# Side-chain replacements in a minibinder against an Imm33-like protein

The binder covered a patch of strands and loops on an Imm33-like domain-containing protein from Chromobacterium, where aromatic and aliphatic side chains lay among acidic residues and lysines. All structures and effects described here were computed, not measured, with each effect resting on a model's rating of the predicted interface.

Target: MQNSQEQIEICQKYSSEIIAPDDGEMIAIALETIGQLPIRGIRTFKQDGDNISWFFYCGDFSEAPDFFKPMHLSHLNEYLPEVMKYLCLEPGYKFMVDPYGFEDVWKEI

Starting binder, 79 residues: NEKEEYKKAALIFILALKAIVSAMQKAGVSAEDILSFLDKVQEEKKEAADKASGHERRALENIIQHTILLKAKVILKNQ

Structure prediction before any mutation:
Amino acid sequence: MQNSQEQIEICQKYSSEIIAPDDGEMIAIALETIGQLPIRGIRTFKQDGDNISWFFYCGDFSEAPDFFKPMHLSHLNEYLPEVMKYLCLEPGYKFMVDPYGFEDVWKEI
Amino acid sequence: NEKEEYKKAALIFILALKAIVSAMQKAGVSAEDILSFLDKVQEEKKEAADKASGHERRALENIIQHTILLKAKVILKNQ
Repeated sequence: MQNSQEQIEICQKYSSEIIAPDDGEMIAIALETIGQLPIRGIRTFKQDGDNISWFFYCGDFSEAPDFFKPMHLSHLNEYLPEVMKYLCLEPGYKFMVDPYGFEDVWKEI
Repeated sequence: NEKEEYKKAALIFILALKAIVSAMQKAGVSAEDILSFLDKVQEEKKEAADKASGHERRALENIIQHTILLKAKVILKNQ
């Protein structure tokens, strides 16, 4: 996967290594929350056999076992174009954004 | 300082939890049993968080969130 200039700039701005997801990687997304704000992301470390590092949801986090749905990374732009620039943030990062200029990005772990 | 100590303890716990789940999967433990184990971890930490405040509570809430994300990975891998 070829990194965009914006992805590089975000990683530089927040002092992250540039770690692209694998092309065949899946993501976890709370589809029923799309349309709520803020838009949130959490990049977790992959273990052996994992195919997911990124989790996305909007609004409030839920403990429901069916909250997150799997999605091919190649489809993410169709659902949450606003998160594409953050995809190369290294594992351990979280972010919150809205369309009105709010952006908070930090390394939790 | 107190904030950094709680943050470090939470990180160590989360990494240990991930390692335990990975070992369970390699040993052939069922997704149902792994999820049951994580449910117990989640309940224990929720109980502790309800009694805590400040940096301790925030650290426990981070543990709870990452436990839920780990449960989600187990669920999604099994579909």

The binder's third helix supplied most of the starting contacts. Each mutant was compared with its parent, the best design up to that point.

1. The first mutant combined K7I and L76V. Binder Lys7, on helix 1, had grazed target Glu108, while Leu76, on helix 3, lay against target Ile52, Lys69 and Pro70. The pair was expected to make little difference and was not kept. Ile7 had no lasting contact and Val76 lost Lys69, although binder Lys77 reached target Asp48 and Gly49, perhaps compensating.

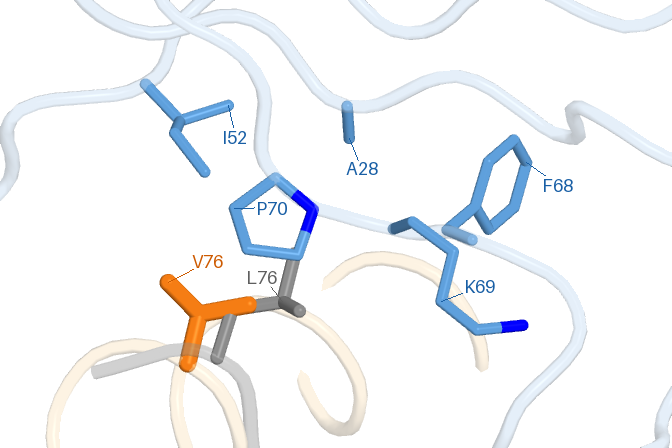
L76V is shown with the old side chain gray, the new one orange, and target residues including Ile52, Lys69 and Pro70 blue. Each close-up shows one of several predicted models, with close polar atoms joined by dashes; the text goes by what most predictions agree on, which may be fewer bonds.

2. L76V appeared again with I68M, which replaced a helix 3 isoleucine resting on target Phe61 and Glu63. This combination was expected to hurt, so the parent stayed. Met68 kept both partners, but Val76 held only Pro70, and binder Gln65 and Lys26 lost packing against target Phe61 and Asp48, respectively. The flexible methionine may have unsettled its neighbours, though it was never tested alone.

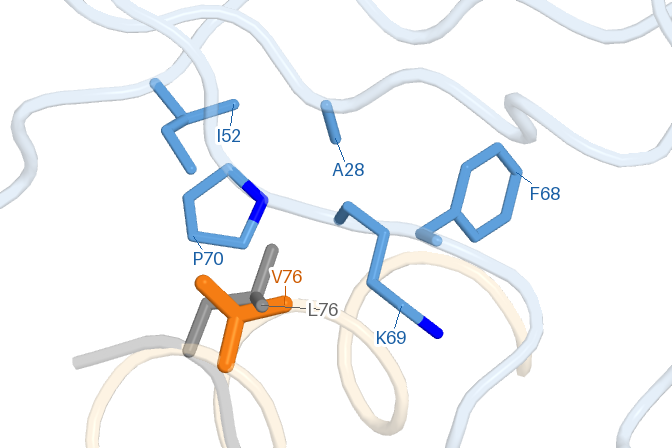
L76V is shown beside target Ile52, Phe68, Lys69 and Pro70.

3. L69K and Q79F came together. Binder Leu69, on helix 3, had sat among target Ile42, Phe55, Phe61 and Phe68, whereas the terminal Gln79 only brushed target Pro70. The replacements were expected to hurt badly and were dropped. No reliable binding arrangement emerged, so new contacts could not be read. Putting a charge into a hydrophobic pocket was a plausible cause, but Phe79 may have contributed.

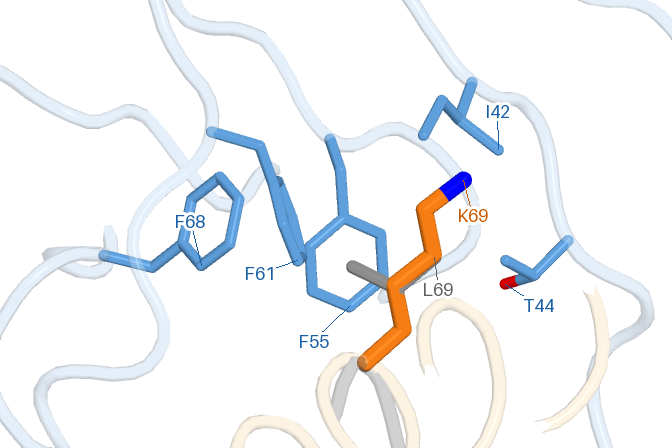
L69K is overlaid on the parent's pose, among target Ile42, Phe55, Phe61 and Phe68.

4. L69V alone shortened the leucine in that same pocket. It was expected to hurt, and the parent was retained. Val69 touched only target Phe55, suggesting that it was too short to reach the other hydrophobic walls.

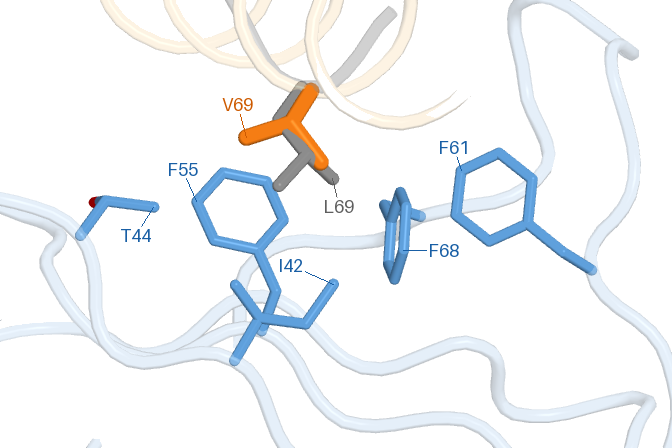
L69V is shown with target Ile42, Phe55, Phe61 and Phe68.

5. A23K changed a helix 1 alanine with no regular partner, and Q65E changed a helix 3 glutamine that touched target Ile42 and Phe61 and hydrogen-bonded to target Lys94. Together they were expected to help, and this mutant became the parent. Lys23 made no lasting contact, while Glu65 stayed on Ile42 and formed a salt bridge with Lys94. Binder Asn62 and His66 gained packing on target Ile109 and Thr44, respectively. Either the charge pairing or the nearby adjustments could have mattered, and neither replacement could be credited alone.

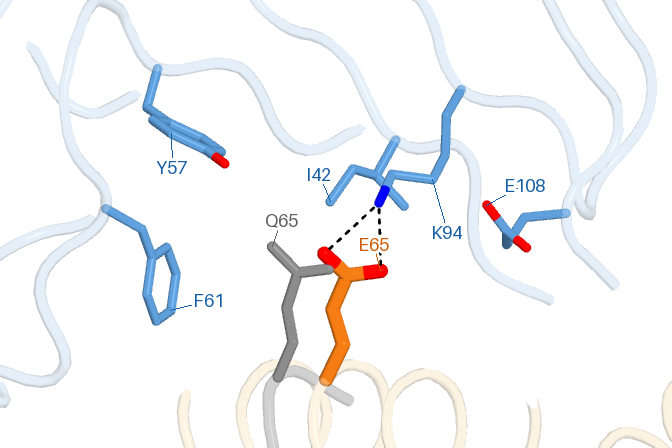
Q65E is shown near target Ile42, Phe61, Lys94 and Glu108.

6. R58S removed a helix 3 arginine that formed a salt bridge with target Glu108. This was expected to hurt greatly, and arginine stayed. Ser58 found no partner, and binder Glu65 now lay close to the like-charged Glu108. On helix 1, Leu11 and Leu15 lost target Phe45, and Lys7 lost its hydrogen bond to the backbone of target Lys107. The arginine probably both balanced the local negative charge and steadied the binder's position.

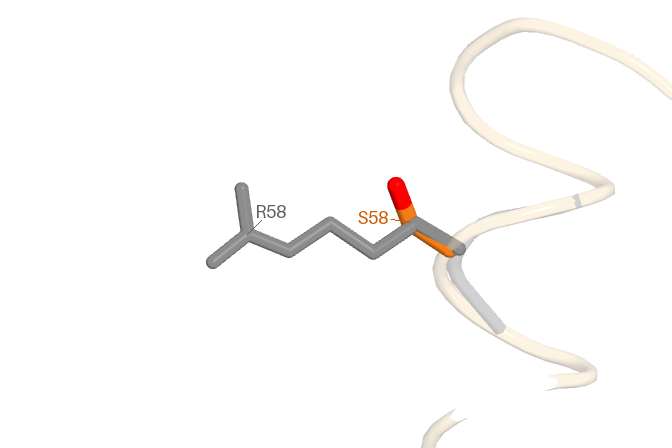
R58S is shown with the parent overlaid on the mutant's pose.

7. L69W enlarged the binder's pocket leucine, which in this parent touched target Ile42, Thr44, Phe55 and Phe68. The mutant was set aside because tryptophan was expected to hurt severely. Trp69 kept those partners and added target Tyr57 and Phe61, but helix 1 again lost contacts with target Phe45 and Lys107. The bulky ring may have wedged the binder out of place, gaining local contacts at a cost elsewhere.

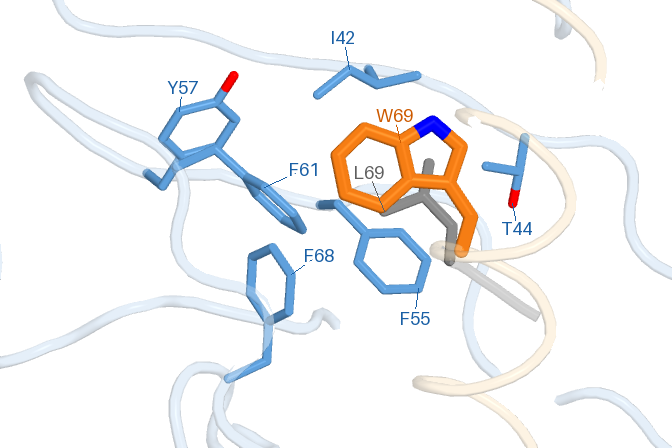
L69W is shown among target Ile42, Thr44, Phe55, Tyr57, Phe61 and Phe68.

8. K18G removed a helix 1 side chain that lay against target Phe45 and Gln47 and hydrogen-bonded to the Phe45 backbone. The replacement was expected to help and was carried forward. Gly18 only skimmed Gln47, but binder Ser22 gained a hydrogen bond to the backbone of target Asp48. Glycine usually costs helix stability, yet here losing the long lysine may have let the helix settle against the target loop.

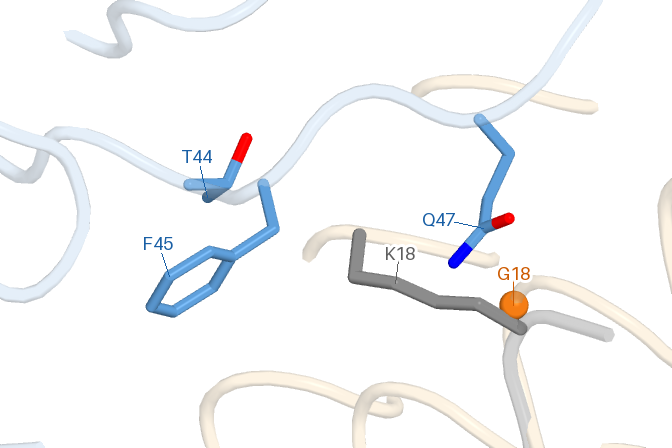
K18G is shown beside target Thr44, Phe45 and Gln47.

9. L11K put a charge on helix 1, where leucine had contacted target Phe45 and Ile109. It was expected neither to help nor to hurt, leaving the parent in place. Lys11 lost Ile109 and approached the like-charged target Lys107, but still touched Phe45. Its hydrocarbon stem presumably did part of the leucine's job.

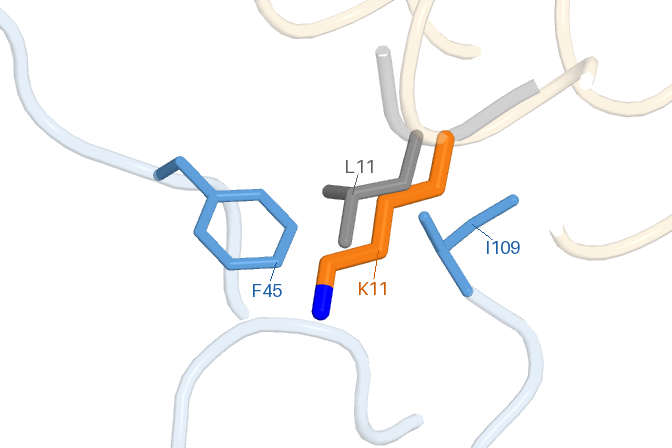
L11K is shown with target Phe45 and Ile109.

10. H66Q and T67I altered neighbours on helix 3, where His66 had rested on target Thr44 and Thr67 had no regular partner. Little change was expected, and neither was kept. Gln66 lay against target Ile109 instead, possibly trading one modest contact for another, while Ile67 stayed out of the interface.

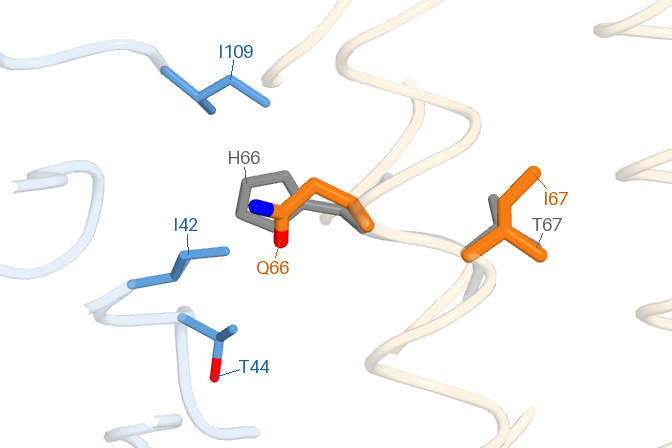
H66Q and T67I are shown near target Ile42, Thr44 and Ile109.

11. K46E on helix 2 and I64V on helix 3 replaced residues without persistent target contacts. The mutant was expected to perform like the parent, which remained. Val64 was still unengaged, and Glu46 came near target Glu63. Any repulsion between those acids was apparently mild, perhaps because water screened it.

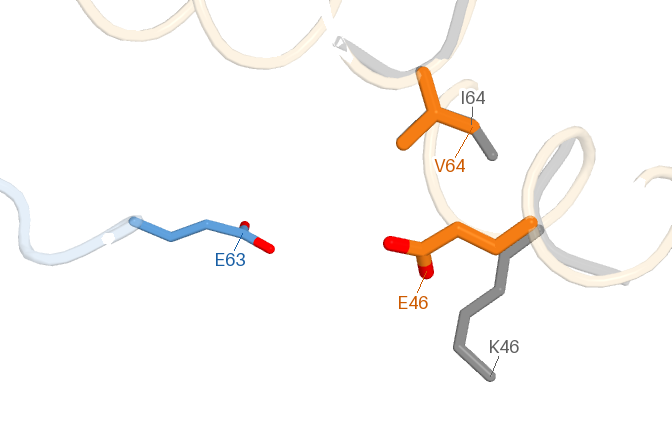
K46E and I64V are shown with target Glu63.

12. Q25E added an acid at a helix 1 position that had no consistent contact. Its expected effect was negligible, and it was not adopted. Glu25 likewise found no partner, and a new salt bridge between binder Lys77 and target Asp50 brought no evident benefit.

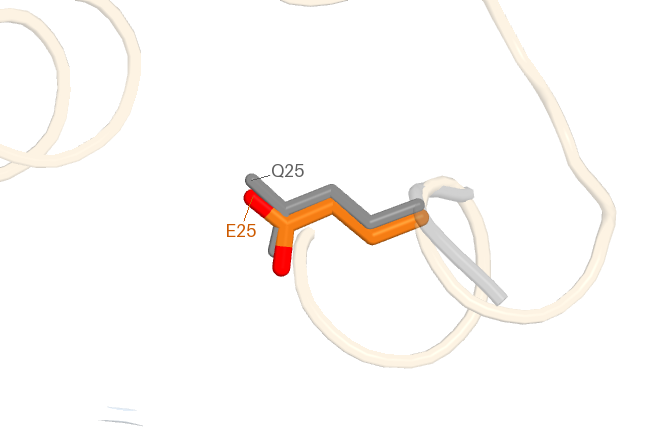
Q25E is shown in close-up on the binder.

13. G18A was paired with L76I. Binder Gly18 had grazed target Gln47, and Leu76 in this parent lay on target Phe68, Lys69 and Pro70. The expected result was a tie, so the parent stood. Ala18 packed against Gln47 and Ile76 against target Ile52 and Pro70, while binder Leu15 and Ser22 lost their hydrogen bonds to the target loop. There seemed to be room for a methyl group at position 18, with new packing possibly offsetting the lost bonds.

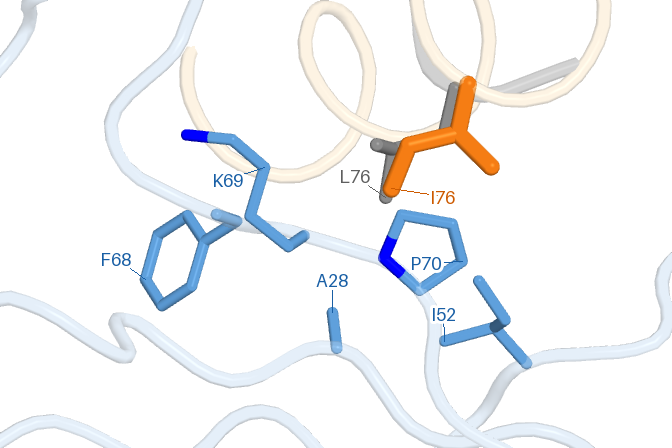
L76I is shown beside target Ile52, Phe68, Lys69 and Pro70.

14. L76I replaced the same leucine, this time alongside E56K at a helix 3 position with no regular target partner. These replacements were expected to be neutral and were left behind. Lys56 made no lasting contact, and Ile76 again settled on target Ile52 and Pro70, suggesting that this patch accepted more than one side-chain shape.

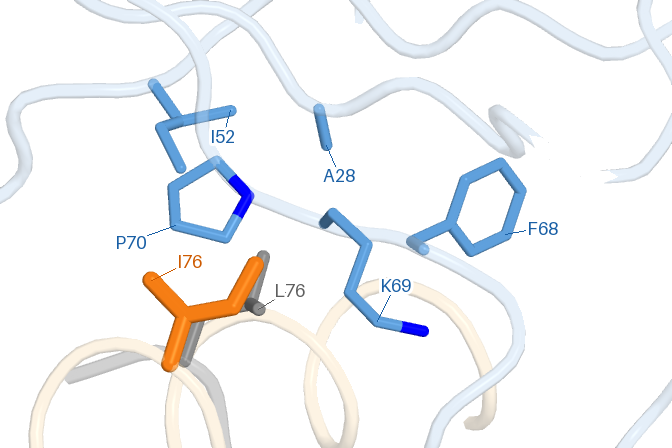
L76I is shown with target Ala28, Ile52, Phe68, Lys69 and Pro70.

15. L76E placed an acid where the binder's leucine met target Phe68, Lys69 and Pro70. No real gain or loss was expected, and leucine stayed. Glu76 touched target Ile52 and Pro70 without forming a salt bridge to Lys69. The site was probably open enough for the charged tip to remain in water.

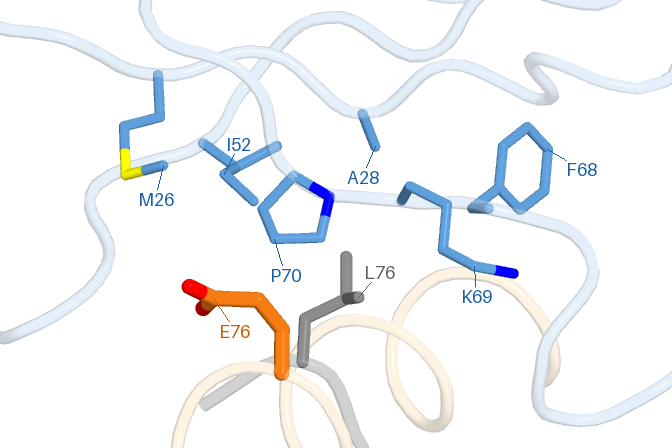
L76E is shown near target Met26, Ile52, Phe68, Lys69 and Pro70.

16. I75Y introduced an aromatic ring on helix 3, where isoleucine leaned on target Pro65. It was expected to change little and was not retained. Tyr75 touched the same proline and nothing more, so its extra bulk apparently went unused.

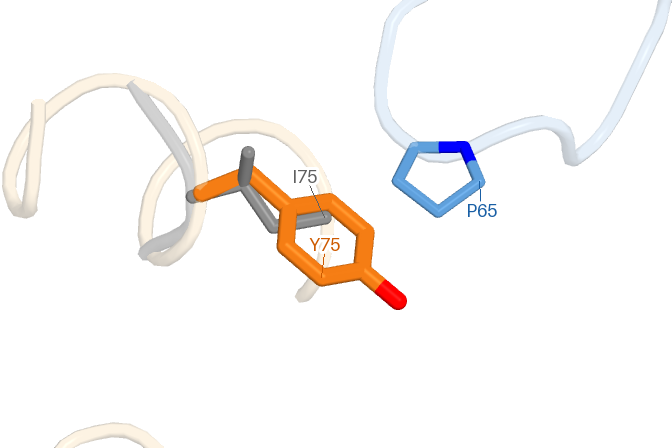
I75Y is shown beside target Pro65.

17. E65I replaced the binder glutamate that touched target Ile42 and paired with target Lys94. The mutant was expected to roughly match the parent, which was kept. Ile65 only brushed those two residues, and binder His66 lost target Thr44. The contacts did not explain this tolerance, but it argued against the salt bridge being essential.

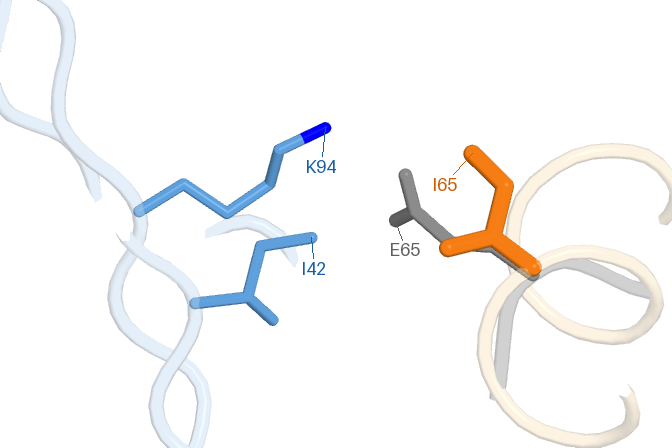
E65I is shown with target Ile42 and Lys94.

The best design was mutant 8, carrying K18G, A23K and Q65E. Its interface was predicted with confidence and was expected to be far better than that of the starting binder.

Final binder: NEKEEYKKAALIFILALGAIVSKMQKAGVSAEDILSFLDKVQEEKKEAADKASGHERRALENIIEHTILLKAKVILKNQ

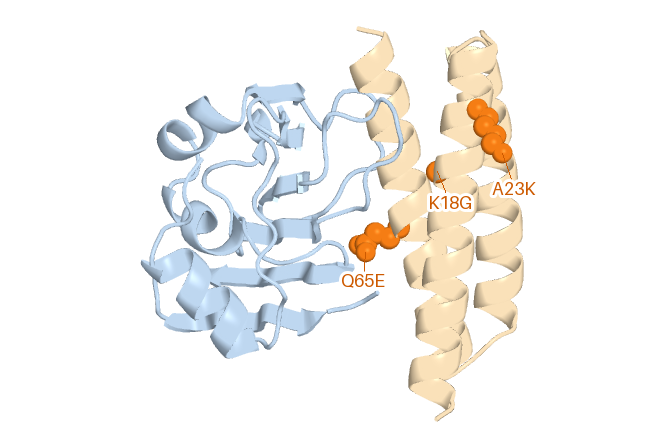
The final complex is shown with the target pale blue, the binder pale orange and the side chains that differ from the start as orange spheres.

The predictions favored a binder that laid helix 3 across the target's hydrophobic patch, with leucine at position 69 fitting among target Ile42, Thr44, Phe55 and Phe68, and arginine at position 58 pairing with target Glu108. Binder Lys73 also linked target Thr44, Phe45 and Asp50, though it was never replaced. On helix 1, they favored a very small residue at position 18, beside the target's Phe45 to Asp48 loop, with Leu11 and Leu15 resting on Phe45. Binder positions 11, 65, 66, 75 and 76 tolerated other chemistry without further gain. The changes to avoid were shrinking or enlarging Leu69 and removing Arg58, and, less certainly because each came with a second replacement, lysine at position 69 and methionine at position 68.